Sequence edits to a minibinder for the methyltransferase TrmO

The target was tRNA (N6-threonylcarbamoyladenosine(37)-N6)-methyltransferase TrmO from Betaproteobacteria.

Target sequence: MNTPDLNDAFTLRPIGRVRTPWRQLQDCPRGVRGLGEPAWLEIDPAFEDALLGIEQASHLHVLYWLHQAPRQTLRRPTPHDGVLRGVFATRSPQRPNPIGMAVAQRLRREGARLLVSGLDCLDGTPLIDIKPYLPQADCVPGATLAWQPAPVPVPAPAP

Starting binder: MEDEKEKEEKLKKILKFLGIKFKFKYENGELILYLFAKDKEDLKIAEAFADFLSNYADEVKIIRI

Folding the sequences together gives this model.
């Protein structure tokens, strides 16, 4: 299908799955890097050739499918402040296409498996795609999001 | 006591998942985690996860072997 109609479905092929120690501890990733959790990205052997050269990237964009998330939600209260927002203005896993994304550090390759840091998703999560993080193109230091709290935590007050 | 046992069990699971040789030691009521890195790759992994592992152990020590 060269020019998809918006009413048409199209097929994504999972390229593998995520393996994590957290089978029951977390349902959905937050989509925020820096959590430090270990995960293996298990690439289907059919796609292993696509890993040629992956060791040259220290960090990867990881795209995965949040297969348990509801797909009919268009608006919901944001957990931090309770304000109703459209799901596209948030990182909610509840959205028409529950694609999770994270920037992960690549730490080891074992054949068709990549050990990464920075994913927070369920064991067995389908992997959609991986791409190298491009430091010159992907960093946007001036970006803002008006409803986000201050980026630096305030020290705890004295008791 | 239950919190320490739960932390130790989670820690063992994570360390086996990472495939790094490790030992626990209790000193003065503190859980000391030793990570044994046999090469630069092990060292990189140990360093990348040391902060995360400190949620489950009171000290994390990396030993090059």

All complexes were modelled, and every binding outcome is a prediction rather than a measurement.

Step 1. Leu18Met in the binder's first helix was combined with Ala48Met, Phe49Trp and Phe52Trp in its second. The starting design had no reliable placement on the target, so the original residues had no assignable contacts. Predicted binding was about the same. The bulkier variant also lacked a defined position and was dropped.

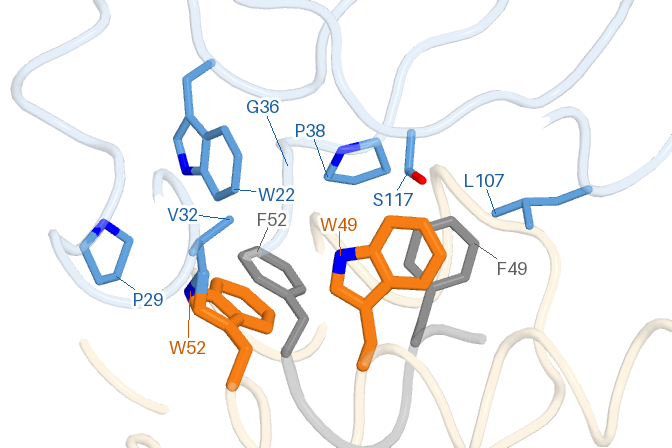
Phe49Trp and Phe52Trp near target Trp22, Pro38 and Leu107, with old side chains gray, new ones orange and target residues blue, as in all close-ups. Throughout, dashed lines are the polar contacts of just the one model drawn; the description keeps to bonds found in a majority of the models.

Step 2. Lys10Gln and Phe17Tyr in the first helix, with Asp42Ile and Ile45Leu in the second, were applied to the starting design. The variant came out behind in the prediction. It removed two charges, but without a dependable complex no cause could be identified.

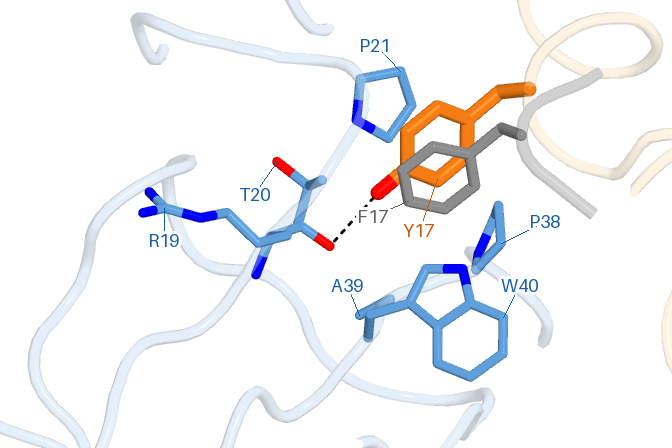
Phe17Tyr beside target Arg19, Pro21, Pro38 and Trp40.

Step 3. Lys13His, Asp42Ser, Ala48Leu and Phe49Trp altered both helices of the starting design. The set was expected to hurt binding. The binder's position remained uncertain, leaving the decline unexplained.

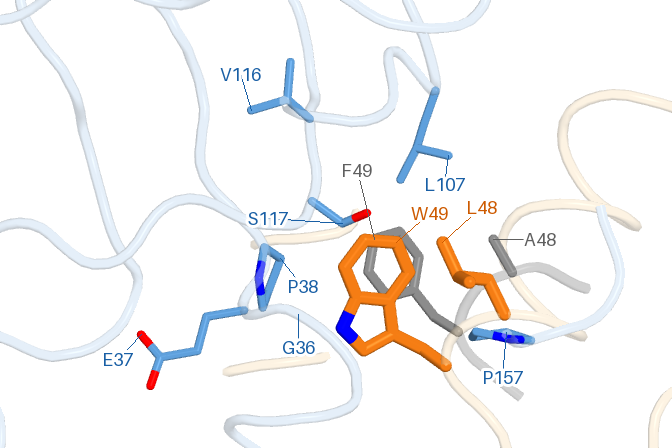
Phe49Trp and Ala48Leu near target Pro38, Leu107 and Ser117.

Step 4. Phe17Leu, Leu18Glu, Asp42Asn and Phe52Tyr were introduced into the same two helices. The result was a poorer predicted binder, again without a credible binding arrangement, and was discarded.

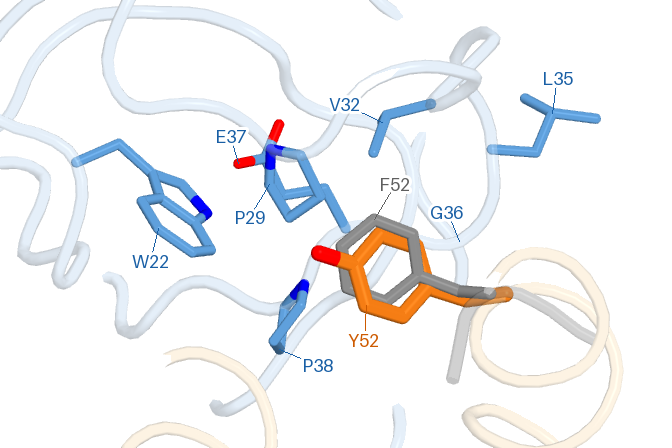
Phe52Tyr near target Trp22, Gly36, Glu37 and Pro38.

Step 5. Lys5Glu, Ile14Leu, Leu43Lys and Phe52Tyr changed four helical positions with no established contacts. The modelled interaction was essentially unchanged and still ill defined, so the starting design was retained.

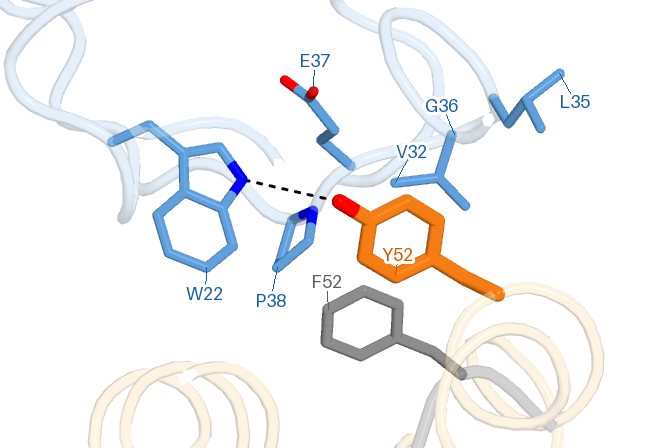
Phe52Tyr with target Trp22 and the stretch from Leu35 to Pro38.

Step 6. Lys13Met alone replaced a charged side chain in the first helix with a nonpolar one. It made no appreciable difference to predicted binding, gave no settled complex and was not kept.

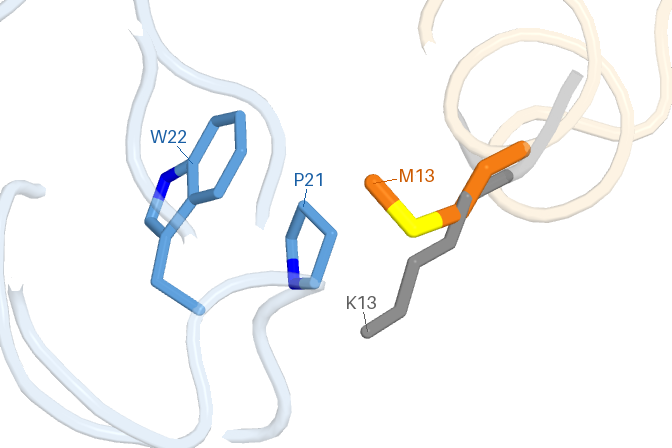
Lys13Met beside target Pro21 and Trp22.

Step 7. Phe52Tyr alone added a hydroxyl to a second-helix ring that had no assignable partners. The edit was predicted to strengthen binding, and the variant became the best design so far. The binder now adopted a defined position, with Tyr52 hydrogen-bonded to target Trp22 and lying against target Gly36, Glu37 and Pro38. The hydroxyl probably supplied a directional anchor while preserving the ring's packing. The same edit had brought no gain in steps 4 and 5, where accompanying changes may have masked it.

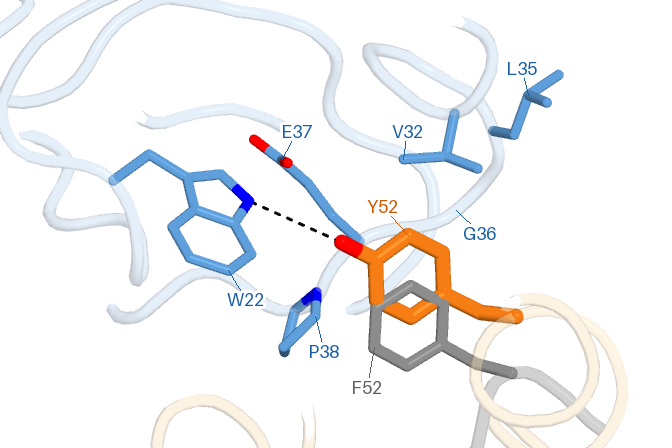
Phe52Tyr among target Trp22, Gly36, Glu37 and Pro38.

Step 8. Phe17Leu was paired with Tyr52Arg. Phe17 had rested on target Arg19 to Pro21 and Pro38 to Trp40, with a backbone hydrogen bond to Trp40, while Tyr52 had made the contacts just described. The modelled interaction got much weaker, and the pair was rejected. The binder lost its defined position, plausibly because neither a smaller leucine nor a flexible, charged arginine could reproduce a broad aromatic surface, although the two effects were not separated.

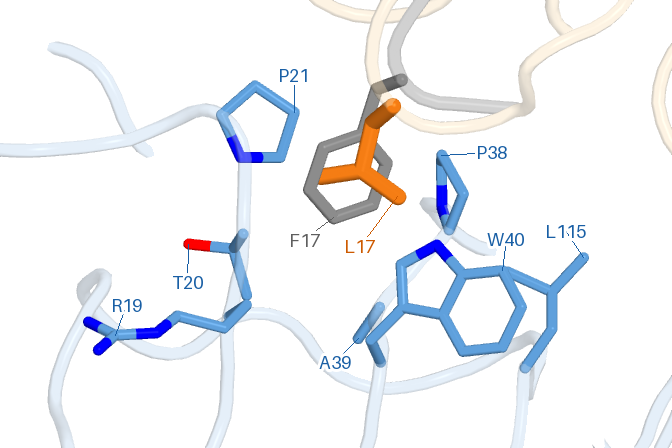
Phe17Leu against target Arg19 to Pro21 and Pro38 to Trp40.

Step 9. The edits were Glu2Trp, Lys13Arg, Ile14Leu and Ala48Val. Glu2, in the N-terminal loop, had no persistent contact. Lys13 had hydrogen-bonded to the backbone of target Pro21 and leaned on target Trp22, Ile14 had touched target Trp22 and Pro38, and Ala48 had met target Leu107. This variant came out ahead in the prediction and was carried forward. Arg13 kept the lysine's contacts despite a nearby like charge, target Arg23. Leu14 additionally reached target Pro21, Val48 stayed on target Leu107, and Trp2 had no steady partner. Fuller nonpolar packing may have helped, but no single edit could be credited.

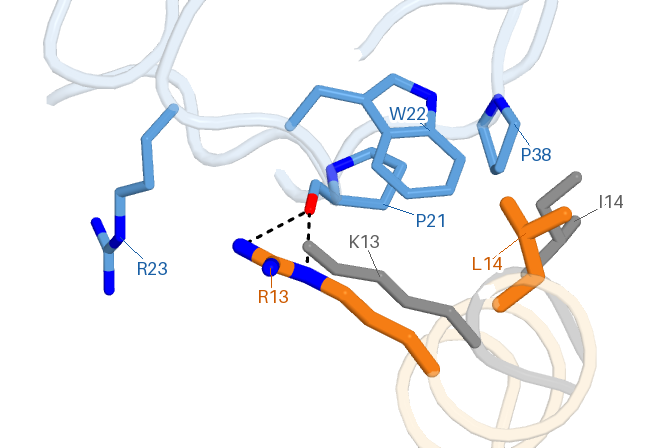
Lys13Arg and Ile14Leu near target Pro21, Trp22, Arg23 and Pro38.

Step 10. Leu14Ala, Asp42Tyr, Val48Leu and Tyr56Phe were tested together. Leu14 had covered target Pro21, Trp22 and Pro38, and Asp42 had formed a salt bridge with target Arg108. Val48 and Tyr56 had contacted target Leu107 and Pro29, respectively. The combination was predicted to weaken binding greatly and was abandoned. No reliable complex remained. Truncating a packed leucine and removing a complementary charge were both plausible causes.

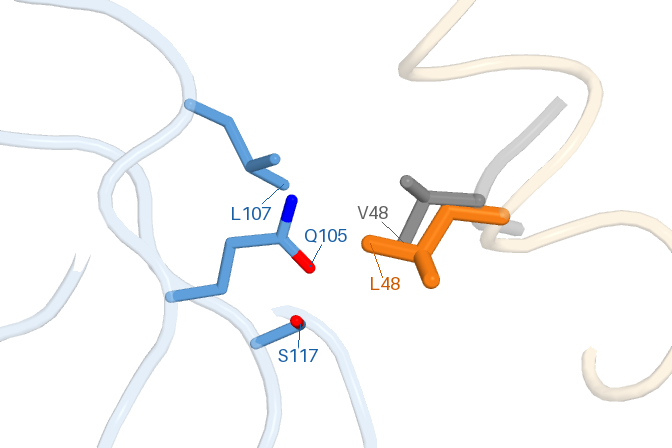
Val48Leu near target Gln105, Leu107 and Ser117.

Step 11. Asp51Glu lengthened an acidic side chain in the second helix that had no lasting target contact. Predicted binding stayed level, and the edit was not adopted. Glu51 only grazed target Leu35, a nonpolar residue with presumably little to offer a carboxylate.

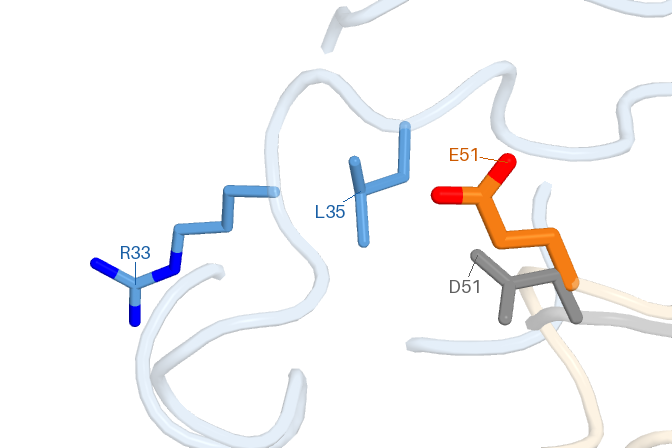
Asp51Glu near target Arg33 and Leu35.

Step 12. Ser54Leu and Tyr56Phe changed the far end of the second helix, where Ser54 had no regular partner and Tyr56 lay on target Pro29. The pair was expected to help and was kept. Phe56 contacted target Trp22 as well as Pro29, whereas Leu54 made no stable contact. A ring without a hydroxyl may have suited this nonpolar patch, or leucine may have stabilized the helix. Tyr56Phe had also appeared in step 10, where the other edits may have outweighed any benefit.

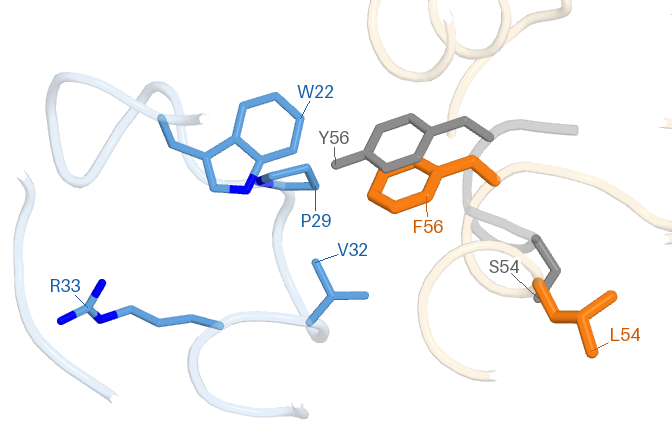
Tyr56Phe and Ser54Leu near target Trp22, Pro29, Val32 and Arg33.

Step 13. Phe24Ile, Leu33Ala and Phe36Leu in the binder's strands accompanied Asp51Asn. None of the original residues had consistently touched the target. The modelled interaction got stronger, making this the best design so far. Asn51 brushed target Pro157 and Ala158, and the strand positions stayed out of contact. Binder Leu18 lost its backbone hydrogen bond to target Arg108 and its packing against target Leu115. The contacts therefore did not explain the gain, which may have arisen within the binder's fold.

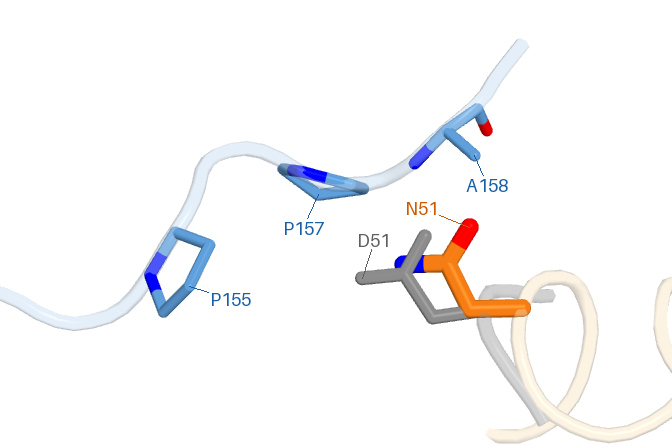
Asp51Asn near target Pro155, Pro157 and Ala158.

Step 14. Gly19Ser, Glu41Met, Val48Asn and Leu54Pro were combined. Gly19, in a loop, had skimmed target Arg108, with which Glu41 had both packed and formed a salt bridge. Val48 had rested on target Leu107, and Leu54 had lightly touched target Ala158. The variant was a far poorer predicted binder and was set aside. Ser19 gained a backbone hydrogen bond to target Arg108, but Met41 kept only the packing there. Asn48 put a polar amide against target Leu107, and Pro54 lost contact. Binder Leu14 and Tyr52 also slipped off target Pro38 and Gly36, respectively. The missing salt bridge, the polarity mismatch and a helix-disrupting proline could each have contributed.

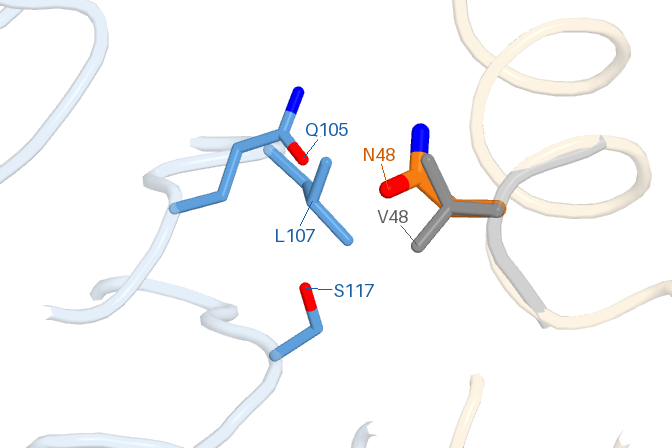
Val48Asn beside target Gln105, Leu107 and Ser117.

Step 15. Arg13Phe, Glu41Trp, Lys44Phe and Val48His introduced four aromatic rings. Arg13 had engaged target Pro21 and Trp22, and Glu41 had paired with target Arg108. Lys44 had grazed target Gln105 and Leu107, and Val48 had sat on the latter. The design came out far behind in the prediction and was not retained. Phe44 and His48 both met target Leu107, and His48 also packed and hydrogen-bonded with target Ser117. However, Phe13 kept only packing on target Pro21, and Trp41 had no steady contact. The additions apparently could not compensate for the lost hydrogen bond and salt bridge.

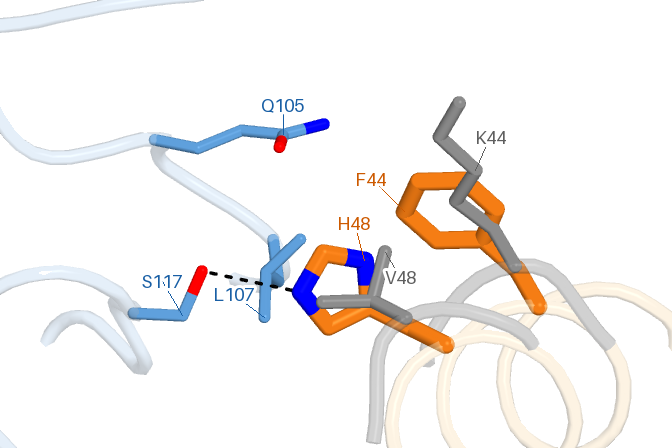
Val48His and Lys44Phe near target Gln105, Leu107 and Ser117.

Step 16. Phe17Leu was combined with Lys44Ala. Phe17 had spanned the target segments Arg19 to Pro21 and Pro38 to Trp40, while Lys44 had made only the marginal contacts noted above. The edits were expected to hurt considerably and were discarded. Leu17 preserved the backbone hydrogen bond to target Trp40 but no longer reached target Arg19 or Ala39, and Ala44 had no persistent contact. Binder Arg13, Leu14 and Tyr52 lost packing on target Trp22, Pro21 and Gly36, respectively. In line with steps 4 and 8, leucine seemed too small for this site, although it was never tested alone.

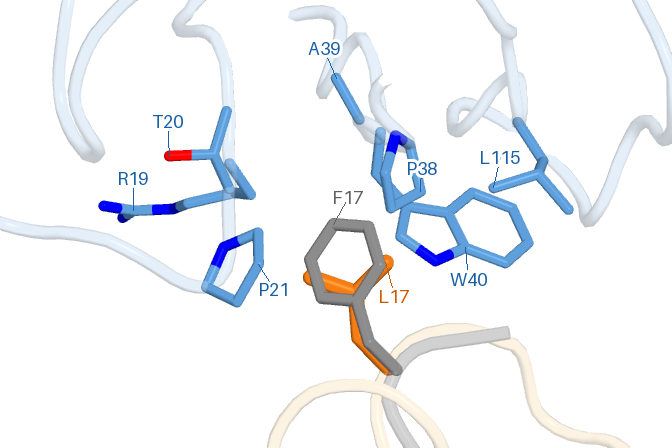
Phe17Leu beside target Arg19, Pro21, Ala39 and Trp40.

Step 17. Leu35Val shortened a residue in the binder's second strand that had no sustained target contact. It produced a better predicted binder and was kept. Val35 also stayed clear of the target. Binder Leu54 gained packing on target Arg33, while binder Leu14, Leu18 and Tyr52 lost it on target Pro21, Pro38 and Gly36, respectively. The effect was probably indirect, perhaps because valine favors strands or altered the support beneath the helices.

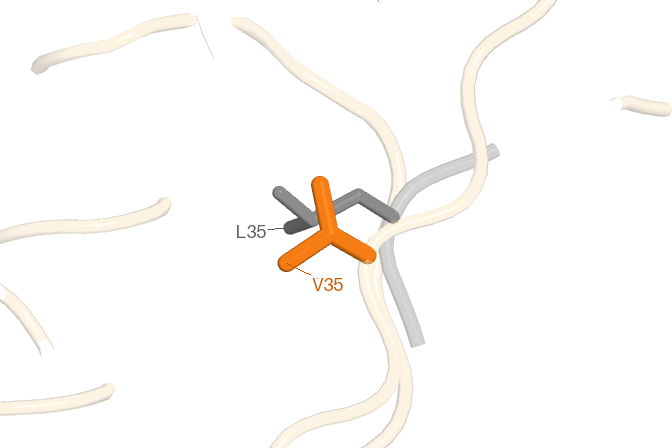
Leu35Val, with no target residue close enough to be drawn.

The design from step 17 was the best overall. It carried the edits from steps 7, 9, 12, 13 and 17 and was a far better predicted binder than the start, with a confidently modelled interface.

Final binder: MWDEKEKEEKLKRLLKFLGIKFKIKYENGELIAYVLAKDKEDLKIAEVFANYLLNFADEVKIIRI

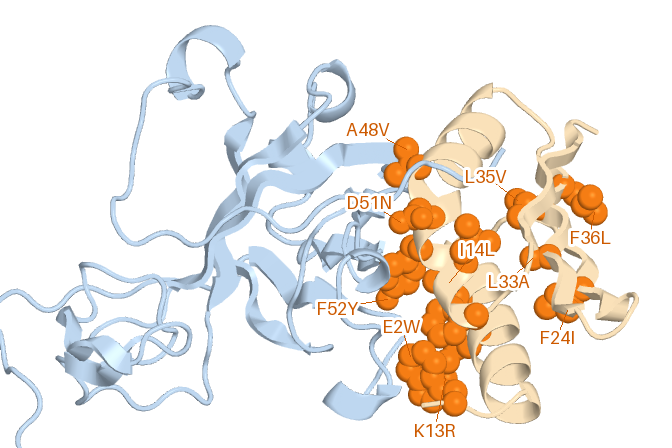
The final complex, with the target pale blue, the binder pale orange and side chains differing from the start shown as orange spheres.

The predictions favored aromatic and aliphatic side chains around target Trp22 and Pro38. Binder position 52 was best served by tyrosine, which both packed and hydrogen-bonded to target Trp22, and position 17 by phenylalanine, which reached from target Arg19 to Trp40. Binder Leu14 and Phe56 added nonpolar cover, while Arg13 hydrogen-bonded to the backbone of target Pro21. At the edge of this patch in the final model, binder Trp2 lay on target Asp27 to Pro29, Lys10 paired with target Asp27, and Asn55 bonded to the backbone of target Arg33.

On the neighboring target strands, the models favored acidic binder residues at 41 and 42 opposite target Arg108, a compact valine at 48 against target Leu107, and hydrophobic Leu18, Ile45 and Phe49 over target Leu115 and Leu107. They disfavored designs that shrank positions 14 or 17, removed either acid, put a ring at 13, arginine at 52 or proline at 54, or made 48 larger or polar. These cautions all came from combined edits, so the share of each remained uncertain.